# Mutating a nanobody against a cyanobacterial signalling protein

The target is a two-component hybrid sensor and regulator from Cyanobacteriota, possibly just one domain of it.

Target sequence: MVSHPGSFESAAIHVLLVEDNPDDAVLIRRTFLRAGREHWKLAQVERLEEAISICKEYRADTGQNFDVILLDLRLPDSTGLETVVRFRRAVPDVPVVVITAIDDEDLALASIRAGVQDYLTKDDITIQQLLRSVRFAIERSAALSQN

Starting nanobody: QVQLQESGGGLVQPGSSLRLSCAASGFTFSKHSMHWVRQAPGKGPEWVSIITSDSSFTNYATSVKGRFSISRDNPSKTLYLQMNSLRPEDSAVYYCARFKLEYGPGSIELNRFEYRGQGTQVTVSS

Here is the predicted structure of the unmutated complex.
Amino acid sequence: MVSHPGSFESAAIHVLLVEDNPDDAVLIRRTFLRAGREHWKLAQVERLEEAISICKEYRADTGQNFDVILLDLRLPDSTGLETVVRFRRAVPDVPVVVITAIDDEDLALASIRAGVQDYLTKDDITIQQLLRSVRFAIERSAALSQN
Amino acid sequence: QVQLQESGGGLVQPGSSLRLSCAASGFTFSKHSMHWVRQAPGKGPEWVSIITSDSSFTNYATSVKGRFSISRDNPSKTLYLQMNSLRPEDSAVYYCARFKLEYGPGSIELNRFEYRGQGTQVTVSS
């Protein structure tokens, strides 16, 4: 739905967090709660299969996609590059930013080549870096879908 | 008033098949994804399967994949679960469910298992 920006409703940005660690999830949620300019709506699942299912359910029920997926690569049901490949194959139209404790340059490069928008390590990111990466991923994905 | 009514459960031997049905009313069935969830005594709910509103996507818990099949008939507002090769560990009360994806005020989590029926008992024993 196209609405008049800023007069009645702010544009909501729908984020799906795929993270099984509750402490990490709390930290990421706080990042978006502190973001003052956007209206963020964050949903969370803990498993890759749940992420695929909720994306399919959300699209079927609302006609919309999540704007971005924040994907951990260590999940109870999938680890490493396979997590990226399986998600991208099942949900190809939604931009993915990897956020993970795995600090592996080869895995990061392989993930980018497999189509994720960015690869962030949990120990190295700041609030501003995370928000900037997410904003860029959404913008870049929107630009590519126009072509 | 969303209403869901499960039926088709029973007592069967291992290796048997059962077909569960779920009659839906009080909402536009054809616009919602539907789920099956089960709960064994003394355990928490276990998600079993999903089917999207147009049946374009289905998925299953690993424990039932290849043995169970979800389907729906939107004109009759009915959800089905075909259960083949039943095992004792499949014994549970089975619920059909409609998830509601909802963000509360300032909320950062979706609600799950918003609506379910009374359930139908499936017991698999030798």
């Amino acid at each position: 739905m196209v609405s008049h920006p800023g007069s009645f409703e702010s544009a909501a940005i729908h984020v799906l967090l795929v993270e099984d660690n509750p402490d990490d999830a709390v930290l990421i949620r706080r990042t978006f709660l502190r973001a003052g300019r956007e209206h963020w709506k964050l949903a969370q699942v803990e498993r890759l299969e749940e992420a695929i299912s909720i994306c399919k359910e959300y699209r079927a029920d609302t006609g919309q996609n999540f704007d971005v997926i924040l994907l951990d690569l260590r999940l109870p049901d999938s680890t490493g590059l396979e997590t990226v490949v399986r998600f991208r194959r099942a949900v190809p139209d939604v931009p993915v930013v990897v956020i993970t404790a795995i600090d592996d340059e080869d895995l990061a490069l392989a993930s980018i080549r497999a189509g994720v928008q960015d690869y962030l390590t949990k120990d190295d990111i700041t609030i501003q870096q995370l928000l900037r990466s997410v904003r860029f991923a959404i913008e870049r994905s929107a630009a590519l879908s126009q072509n | 008033q969303v209403q869901l009514q499960e039926s088709g459960g029973g007592l069967v031997q291992p290796g048997s098949s059962l077909r569960l049905s779920c009659a839906a009313s009080g909402f536009t069935f054809s616009k919602h994804s539907m789920h099956w969830v089960r709960q064994a005594p003394g355990k928490g709910p276990e998600w079993v399967s999903i089917i999207t509103s147009d049946s374009s996507f289905t998925n299953y818990a690993t424990s039932v994949k290849g043995r169970f099949s979800i389907s729906r008939d939107n004109p009759s507002k009915t959800l089905y679960l075909q259960m083949n090769s039943l095992r004792p560990e499949d014994s549970a009360v089975y619920y059909c469910a409609r998830f509601k994806l909802e963000y509360g005020p300032g909320s950062i989590e979706l609600n799950r298992f918003e609506y379910r029926g009374q359930g139908t008992q499936v017991t698999v024993s030798s």

The site on the target combines a helical face, from Glu49 to Asp61, with neighbouring strands carrying His14 and Lys41 to Val45. The nanobody's CDR1 and CDR2 loops meet the helix, while CDR3 reaches over the strands to target Arg29.

Numbering is sequential along each chain, with no antibody scheme, and residues belong to the nanobody unless marked as the target's. Every structure and binding effect here is computed rather than measured. Each variant is built on the baseline, the best design so far.

## 1. Ile50 and Phe57

With histidine in place of Ile50 and glycine in place of Phe57, predicted affinity comes out behind the baseline. In CDR2, Ile50 rests against target Glu57, and Phe57 covers target Ile52, Ser53 and Lys56. The variant cannot be placed reliably, so lost nonpolar packing on the helix is only an inference.

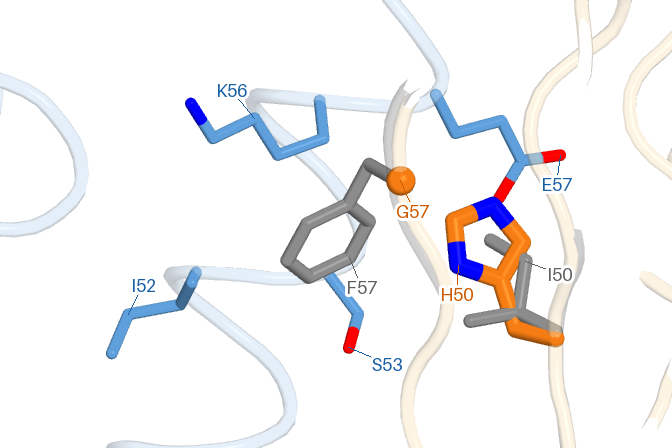
Glycine in place of Phe57 and histidine in place of Ile50, overlaid on the baseline pose, with old side chains gray, new ones orange and target Ile52, Ser53, Lys56 and Glu57 blue. Throughout, dashed lines are the polar contacts of just the one model drawn; the discussion ignores those that don't recur across predictions.

## 2. Ser33 and Ile108

With methionine in place of Ser33 and valine in place of Ile108, affinity is estimated to be lower than the baseline's. Ser33 in CDR1 touches target Glu57 and hydrogen-bonds to target Asp61, while Ile108 in CDR3 meets target Leu33 and Leu42. No dependable pose emerges. Methionine lacks the hydroxyl and valine has less reach, and either could matter.

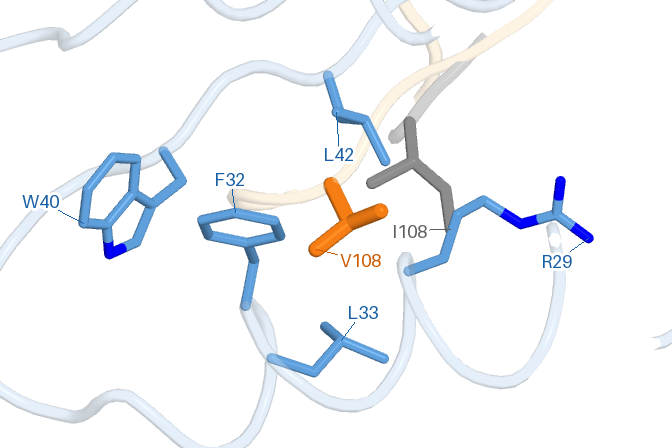
Valine in place of Ile108, with target Arg29, Phe32, Leu33, Trp40 and Leu42.

## 3. Phe57 and Glu109

As I see it, arginine in place of Phe57 with aspartate in place of Glu109 is a predicted loss for binding. Arginine puts a flexible, charged group where a ring lay beside target Lys56. The shorter aspartate may strain the salt bridge from CDR3 to target Arg29. The pose is too uncertain to confirm either idea.

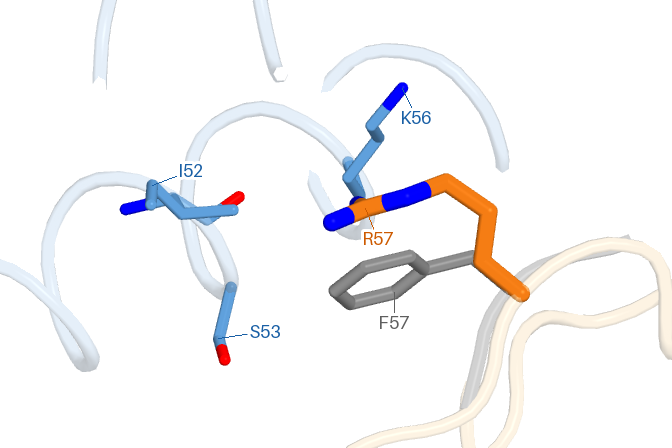
Arginine in place of Phe57, overlaid on the baseline pose beside target Ile52, Ser53 and Lys56.

## 4. Phe57 and Phe99

With tryptophan in place of Phe57 and alanine in place of Phe99, predicted affinity comes out far ahead of the baseline. Trp57 keeps an aromatic face on target Ser53 and Lys56, though not on target Ile52. Position 99 in CDR3 only grazes target Glu57, before and after.

Elsewhere, nanobody Ser53 gains hydrogen bonds to target Asp61 and the backbone of target Ala60. Asn59 loses its bond to target Ser53, and Glu109 loses its packing and salt bridge with target Arg29. CDR2 may sit better on the helix, but neither mutation can be credited alone. Both enter the baseline.

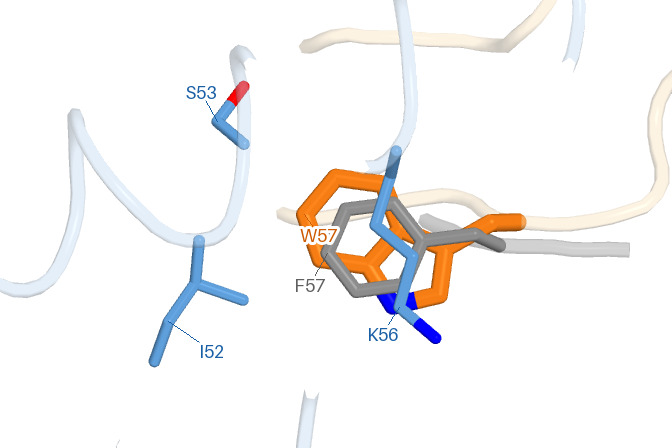
Tryptophan in place of Phe57, with target Ile52, Ser53 and Lys56.

## 5. Tyr103 and Ser107

With glutamate in place of Tyr103 and proline in place of Ser107, estimated affinity is far lower than the baseline's. In CDR3, Tyr103 lies across target Lys41, Leu42 and Ala43, whereas glutamate reaches only the lysine. Proline gives up a faint contact with target Arg29. Lost ring packing or a stiffened loop may outweigh the new contacts of Leu101 with target Glu57 and Ile108 with target Ala43.

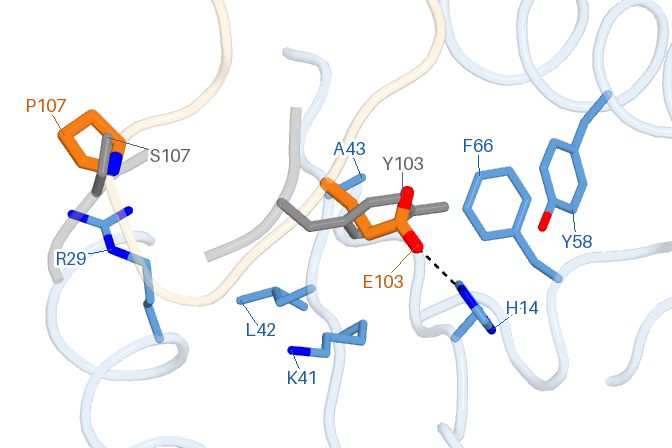
Glutamate in place of Tyr103 and proline in place of Ser107, with target residues including Arg29, Lys41, Leu42 and Ala43.

## 6. Leu101 and Gly104

I read isoleucine in place of Leu101 with histidine in place of Gly104 as a non-event for predicted binding. Isoleucine keeps leucine's contacts with target Ile54 and Tyr58 but loses target Phe66. Position 104, previously unengaged, forms a backbone-to-backbone hydrogen bond with target Leu42. These CDR3 changes may offset each other, and neither is kept.

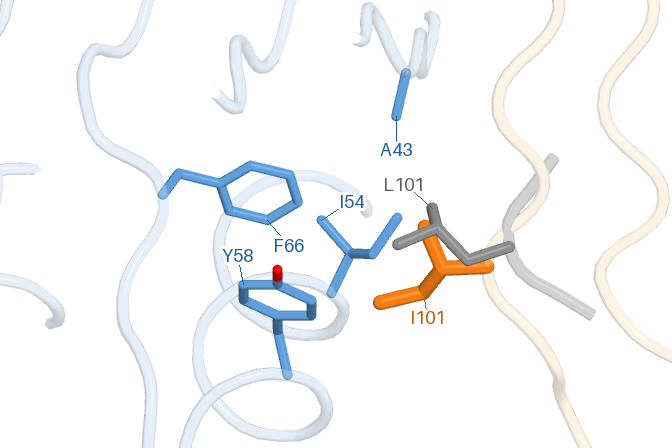
Isoleucine in place of Leu101, with target Ala43, Ile54, Tyr58 and Phe66.

## 7. Glu102 and Ser107

With phenylalanine in place of Glu102 and aspartate in place of Ser107, modelled affinity comes out even with the baseline. Glu102 has no stable partner, whereas phenylalanine meets target His14, Lys41, Leu42, Ala43, Tyr58 and Phe66. Asp107 loses serine's light touch on target Arg29.

The pose shifts, and Tyr103 trades packing against target Lys41 for a backbone bond to target Leu42. The added contacts bring no clear benefit, perhaps because rearranging CDR3 has a cost. The baseline stands.

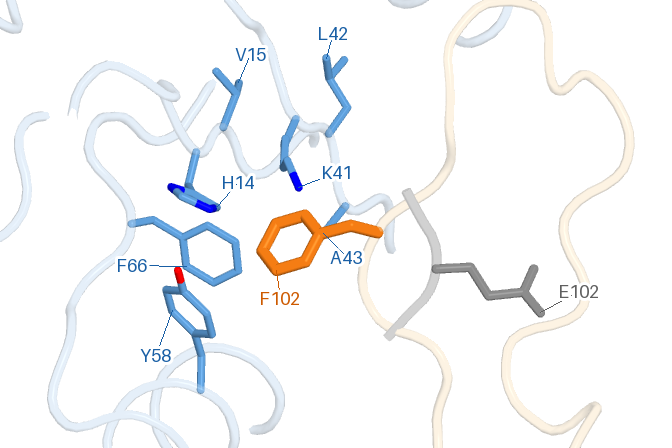
Phenylalanine in place of Glu102, with target residues including His14, Leu42, Tyr58 and Phe66.

## 8. Asn59 and Pro105

With lysine in place of Asn59 and methionine in place of Pro105, affinity is estimated to fall far below the baseline's. Asn59 in CDR2 hydrogen-bonds to target Glu49, while Pro105 in CDR3 has no lasting contact. The variant has no trustworthy pose. Lysine may be too long for that bond despite its complementary charge, or methionine may alter the loop.

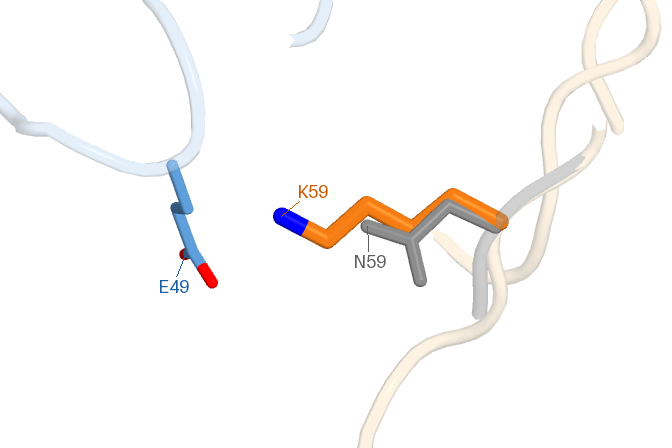
Lysine in place of Asn59, with target Glu49.

## 9. Ser53 and Gly104

To my eye, valine in place of Ser53 with leucine in place of Gly104 is a large predicted loss. Valine lacks the hydroxyl that suits nanobody Ser53 to hydrogen bonding with target Ala60 and Asp61. Gly104 has no steady partner, though leucine could crowd its loop. With the new pose unresolved, both explanations are tentative.

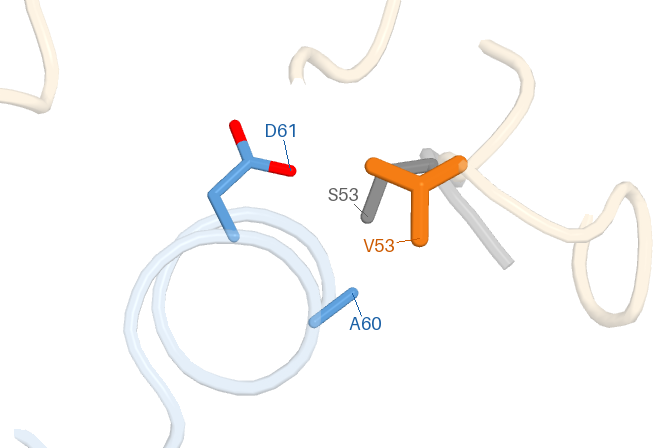
Valine in place of nanobody Ser53, with target Ala60 and Asp61.

## 10. Gly104 and Pro105

With glutamate in place of Gly104 and valine in place of Pro105, computed affinity comes out level with the baseline. Neither original residue holds the target steadily. Now Glu104 brushes target Trp40 and Lys41, and Val105 meets the hydrophobic target residues Phe32, Leu33 and Trp40.

The pose moves, bringing Leu101 onto target Glu57, while Glu102 hydrogen-bonds to target His14 and touches target Lys41. Tyr103 leaves target Lys41 and Leu42, which may cancel the gains. The baseline is unchanged.

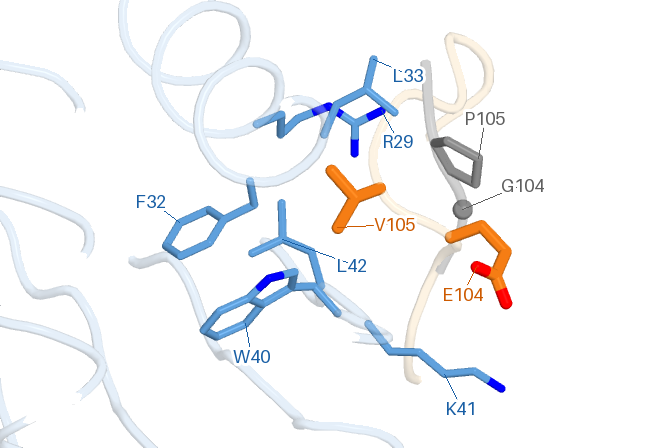
Valine in place of Pro105 and glutamate in place of Gly104, with target residues including Phe32, Leu33, Trp40 and Lys41.

## 11. Ser33 and Gly106

With phenylalanine in place of Ser33 and proline in place of Gly106, estimated affinity is much lower than the baseline's. A ring may not fit where serine meets target Glu57 and Asp61. Proline could also distort CDR3 where glycine skims target Leu33. There is no reliable pose to distinguish these possibilities.

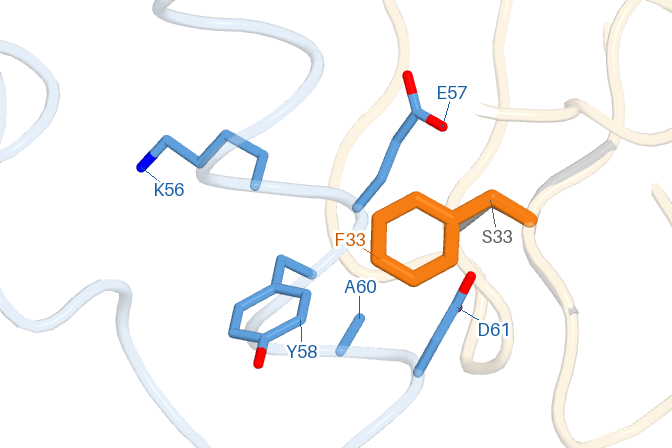
Phenylalanine in place of Ser33, overlaid on the baseline pose near target Lys56, Glu57, Tyr58, Ala60 and Asp61.

## 12. Asp54 and Arg112

I take tyrosine in place of Asp54 with glutamine in place of Arg112 as a heavy loss for predicted binding. Asp54 in CDR2 scarcely reaches target Ala60, while Arg112 in CDR3 forms a salt bridge with target Glu57. Neutral glutamine cannot replace that charge pairing. This is a plausible cause, but the pose is uncertain and tyrosine's bulk may contribute.

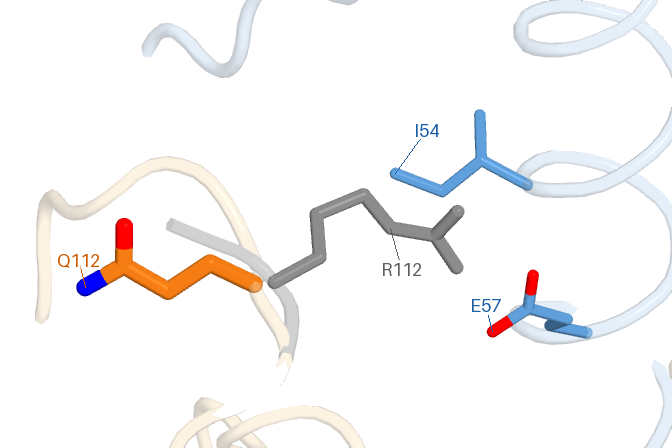
Glutamine in place of Arg112, overlaid on the baseline pose near target Ile54 and Glu57.

## 13. Ser53 and Tyr103

With leucine in place of Ser53 and asparagine in place of Tyr103, predicted affinity comes out far behind the baseline. Leucine offers no side-chain hydrogen bond to target Ala60 or Asp61, and asparagine has no ring to cover target Lys41, Leu42 and Ala43. No convincing pose is found, and either mismatch could be responsible.

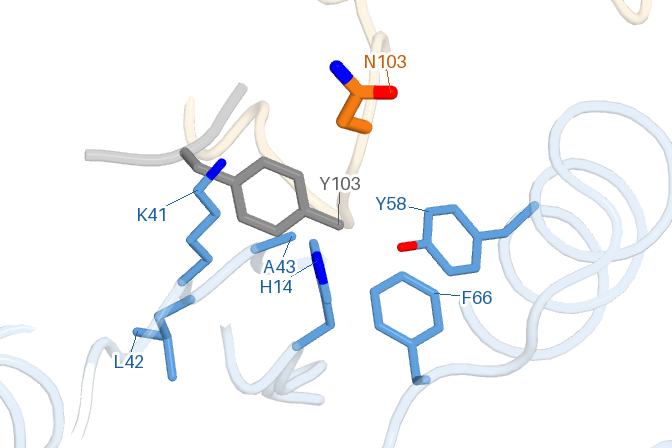
Asparagine in place of Tyr103, overlaid on the baseline pose with target residues including Lys41, Leu42 and Ala43.

## 14. Ala99 and Pro105

With leucine in place of Ala99 and aspartate in place of Pro105, affinity is estimated to be far lower than the baseline's. Position 99 loses only a marginal touch on target Glu57, and position 105 stays unengaged, so the contacts do not explain the result. A loop that prefers a small residue at 99 would fit this variant and variant 4, but neither isolates that position.

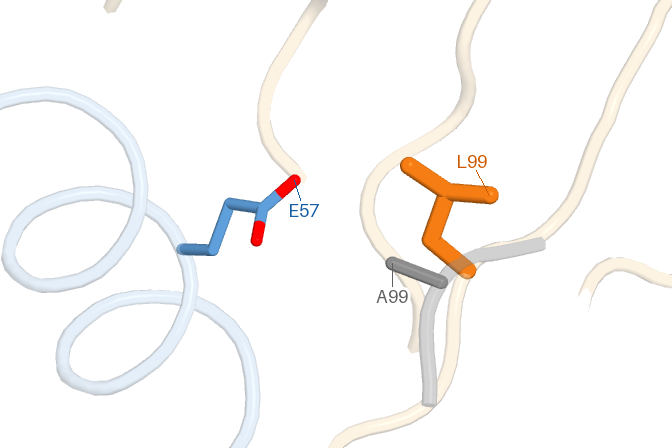
Leucine in place of Ala99, with target Glu57.

## 15. Leu101 and Tyr103

As I see it, isoleucine in place of Leu101 with phenylalanine in place of Tyr103 is a predicted gain for binding. Ile101 again keeps target Ile54 and Tyr58 and releases target Phe66. Phe103 retains target Lys41, Leu42 and Ala43 and adds target His14, Tyr58 and Phe66. Gly104 gains a backbone-to-backbone hydrogen bond with target Leu42.

Without its hydroxyl, the ring may settle more easily into this largely nonpolar patch. Isoleucine, part of the even result in variant 6, may make room for it. Both mutations join the baseline.

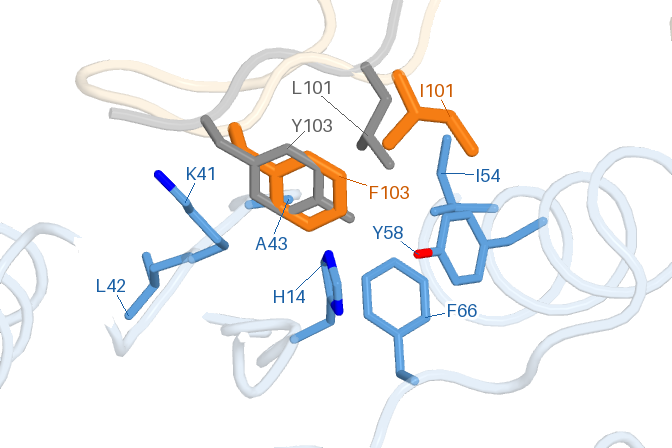
Phenylalanine in place of Tyr103 and isoleucine in place of Leu101, with target residues including His14, Leu42, Ile54, Tyr58 and Phe66.

## 16. Ser33 and Lys100

With proline in place of Ser33 and arginine in place of Lys100, modelled affinity comes out far behind the baseline. Lys100 in CDR3 has no persistent contact, and arginine preserves its charge. Proline lacks both serine's hydroxyl and its backbone NH, so the bonds to target Asp61 may be lost. Without a credible pose, that remains an inference.

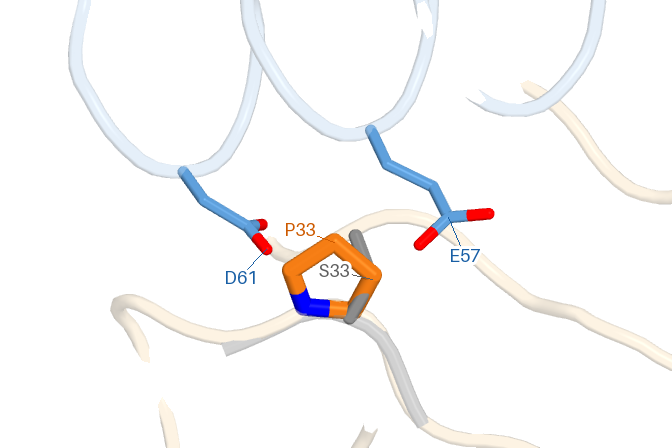
Proline in place of Ser33, overlaid on the baseline pose beside target Glu57 and Asp61.

## What the target wants from a binder

The best design is variant 15, carrying Trp57, Ala99, Ile101 and Phe103. Its predicted binding is far better than the starting design's, and its interface is modelled with moderate confidence.

Final sequence: QVQLQESGGGLVQPGSSLRLSCAASGFTFSKHSMHWVRQAPGKGPEWVSIITSDSSWTNYATSVKGRFSISRDNPSKTLYLQMNSLRPEDSAVYYCARAKIEFGPGSIELNRFEYRGQGTQVTVSS

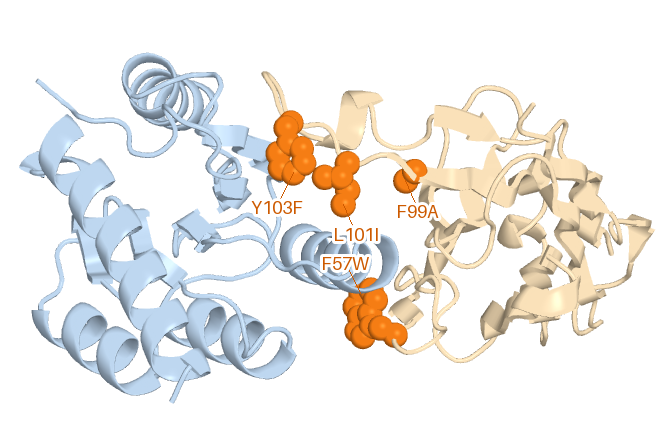
The whole final complex, with the target pale blue, the nanobody pale orange and side chains that differ from the start as orange spheres.

Along the helix, the predictions favor polar partners for the acidic residues. Small serines at 33 and 53 bond to target Asp61, His35 and positively charged Arg112 engage target Glu57, and Asn59 bonds to target Glu49. Ile50 and Thr52 add packing, and an aromatic ring at 57 covers target Ile52, Ser53 and Lys56 in the final model.

Toward the strands, they favor hydrophobic side chains: aliphatic at 101 and 108, and aromatic at 103. The backbones of Gly104 and Ile108 pair with target Leu42 and Gln44, respectively. A small residue at 99 may help indirectly.

The predictions argue against bulk or proline at 33, hydrophobic residues at 53, lysine at 59, removing the ring at 57 or 103, and neutralizing 112. Because the mutations come in pairs, each warning is an inference. Extra contacts from 102 or 105 come with a shifted pose and no clear gain in predicted affinity.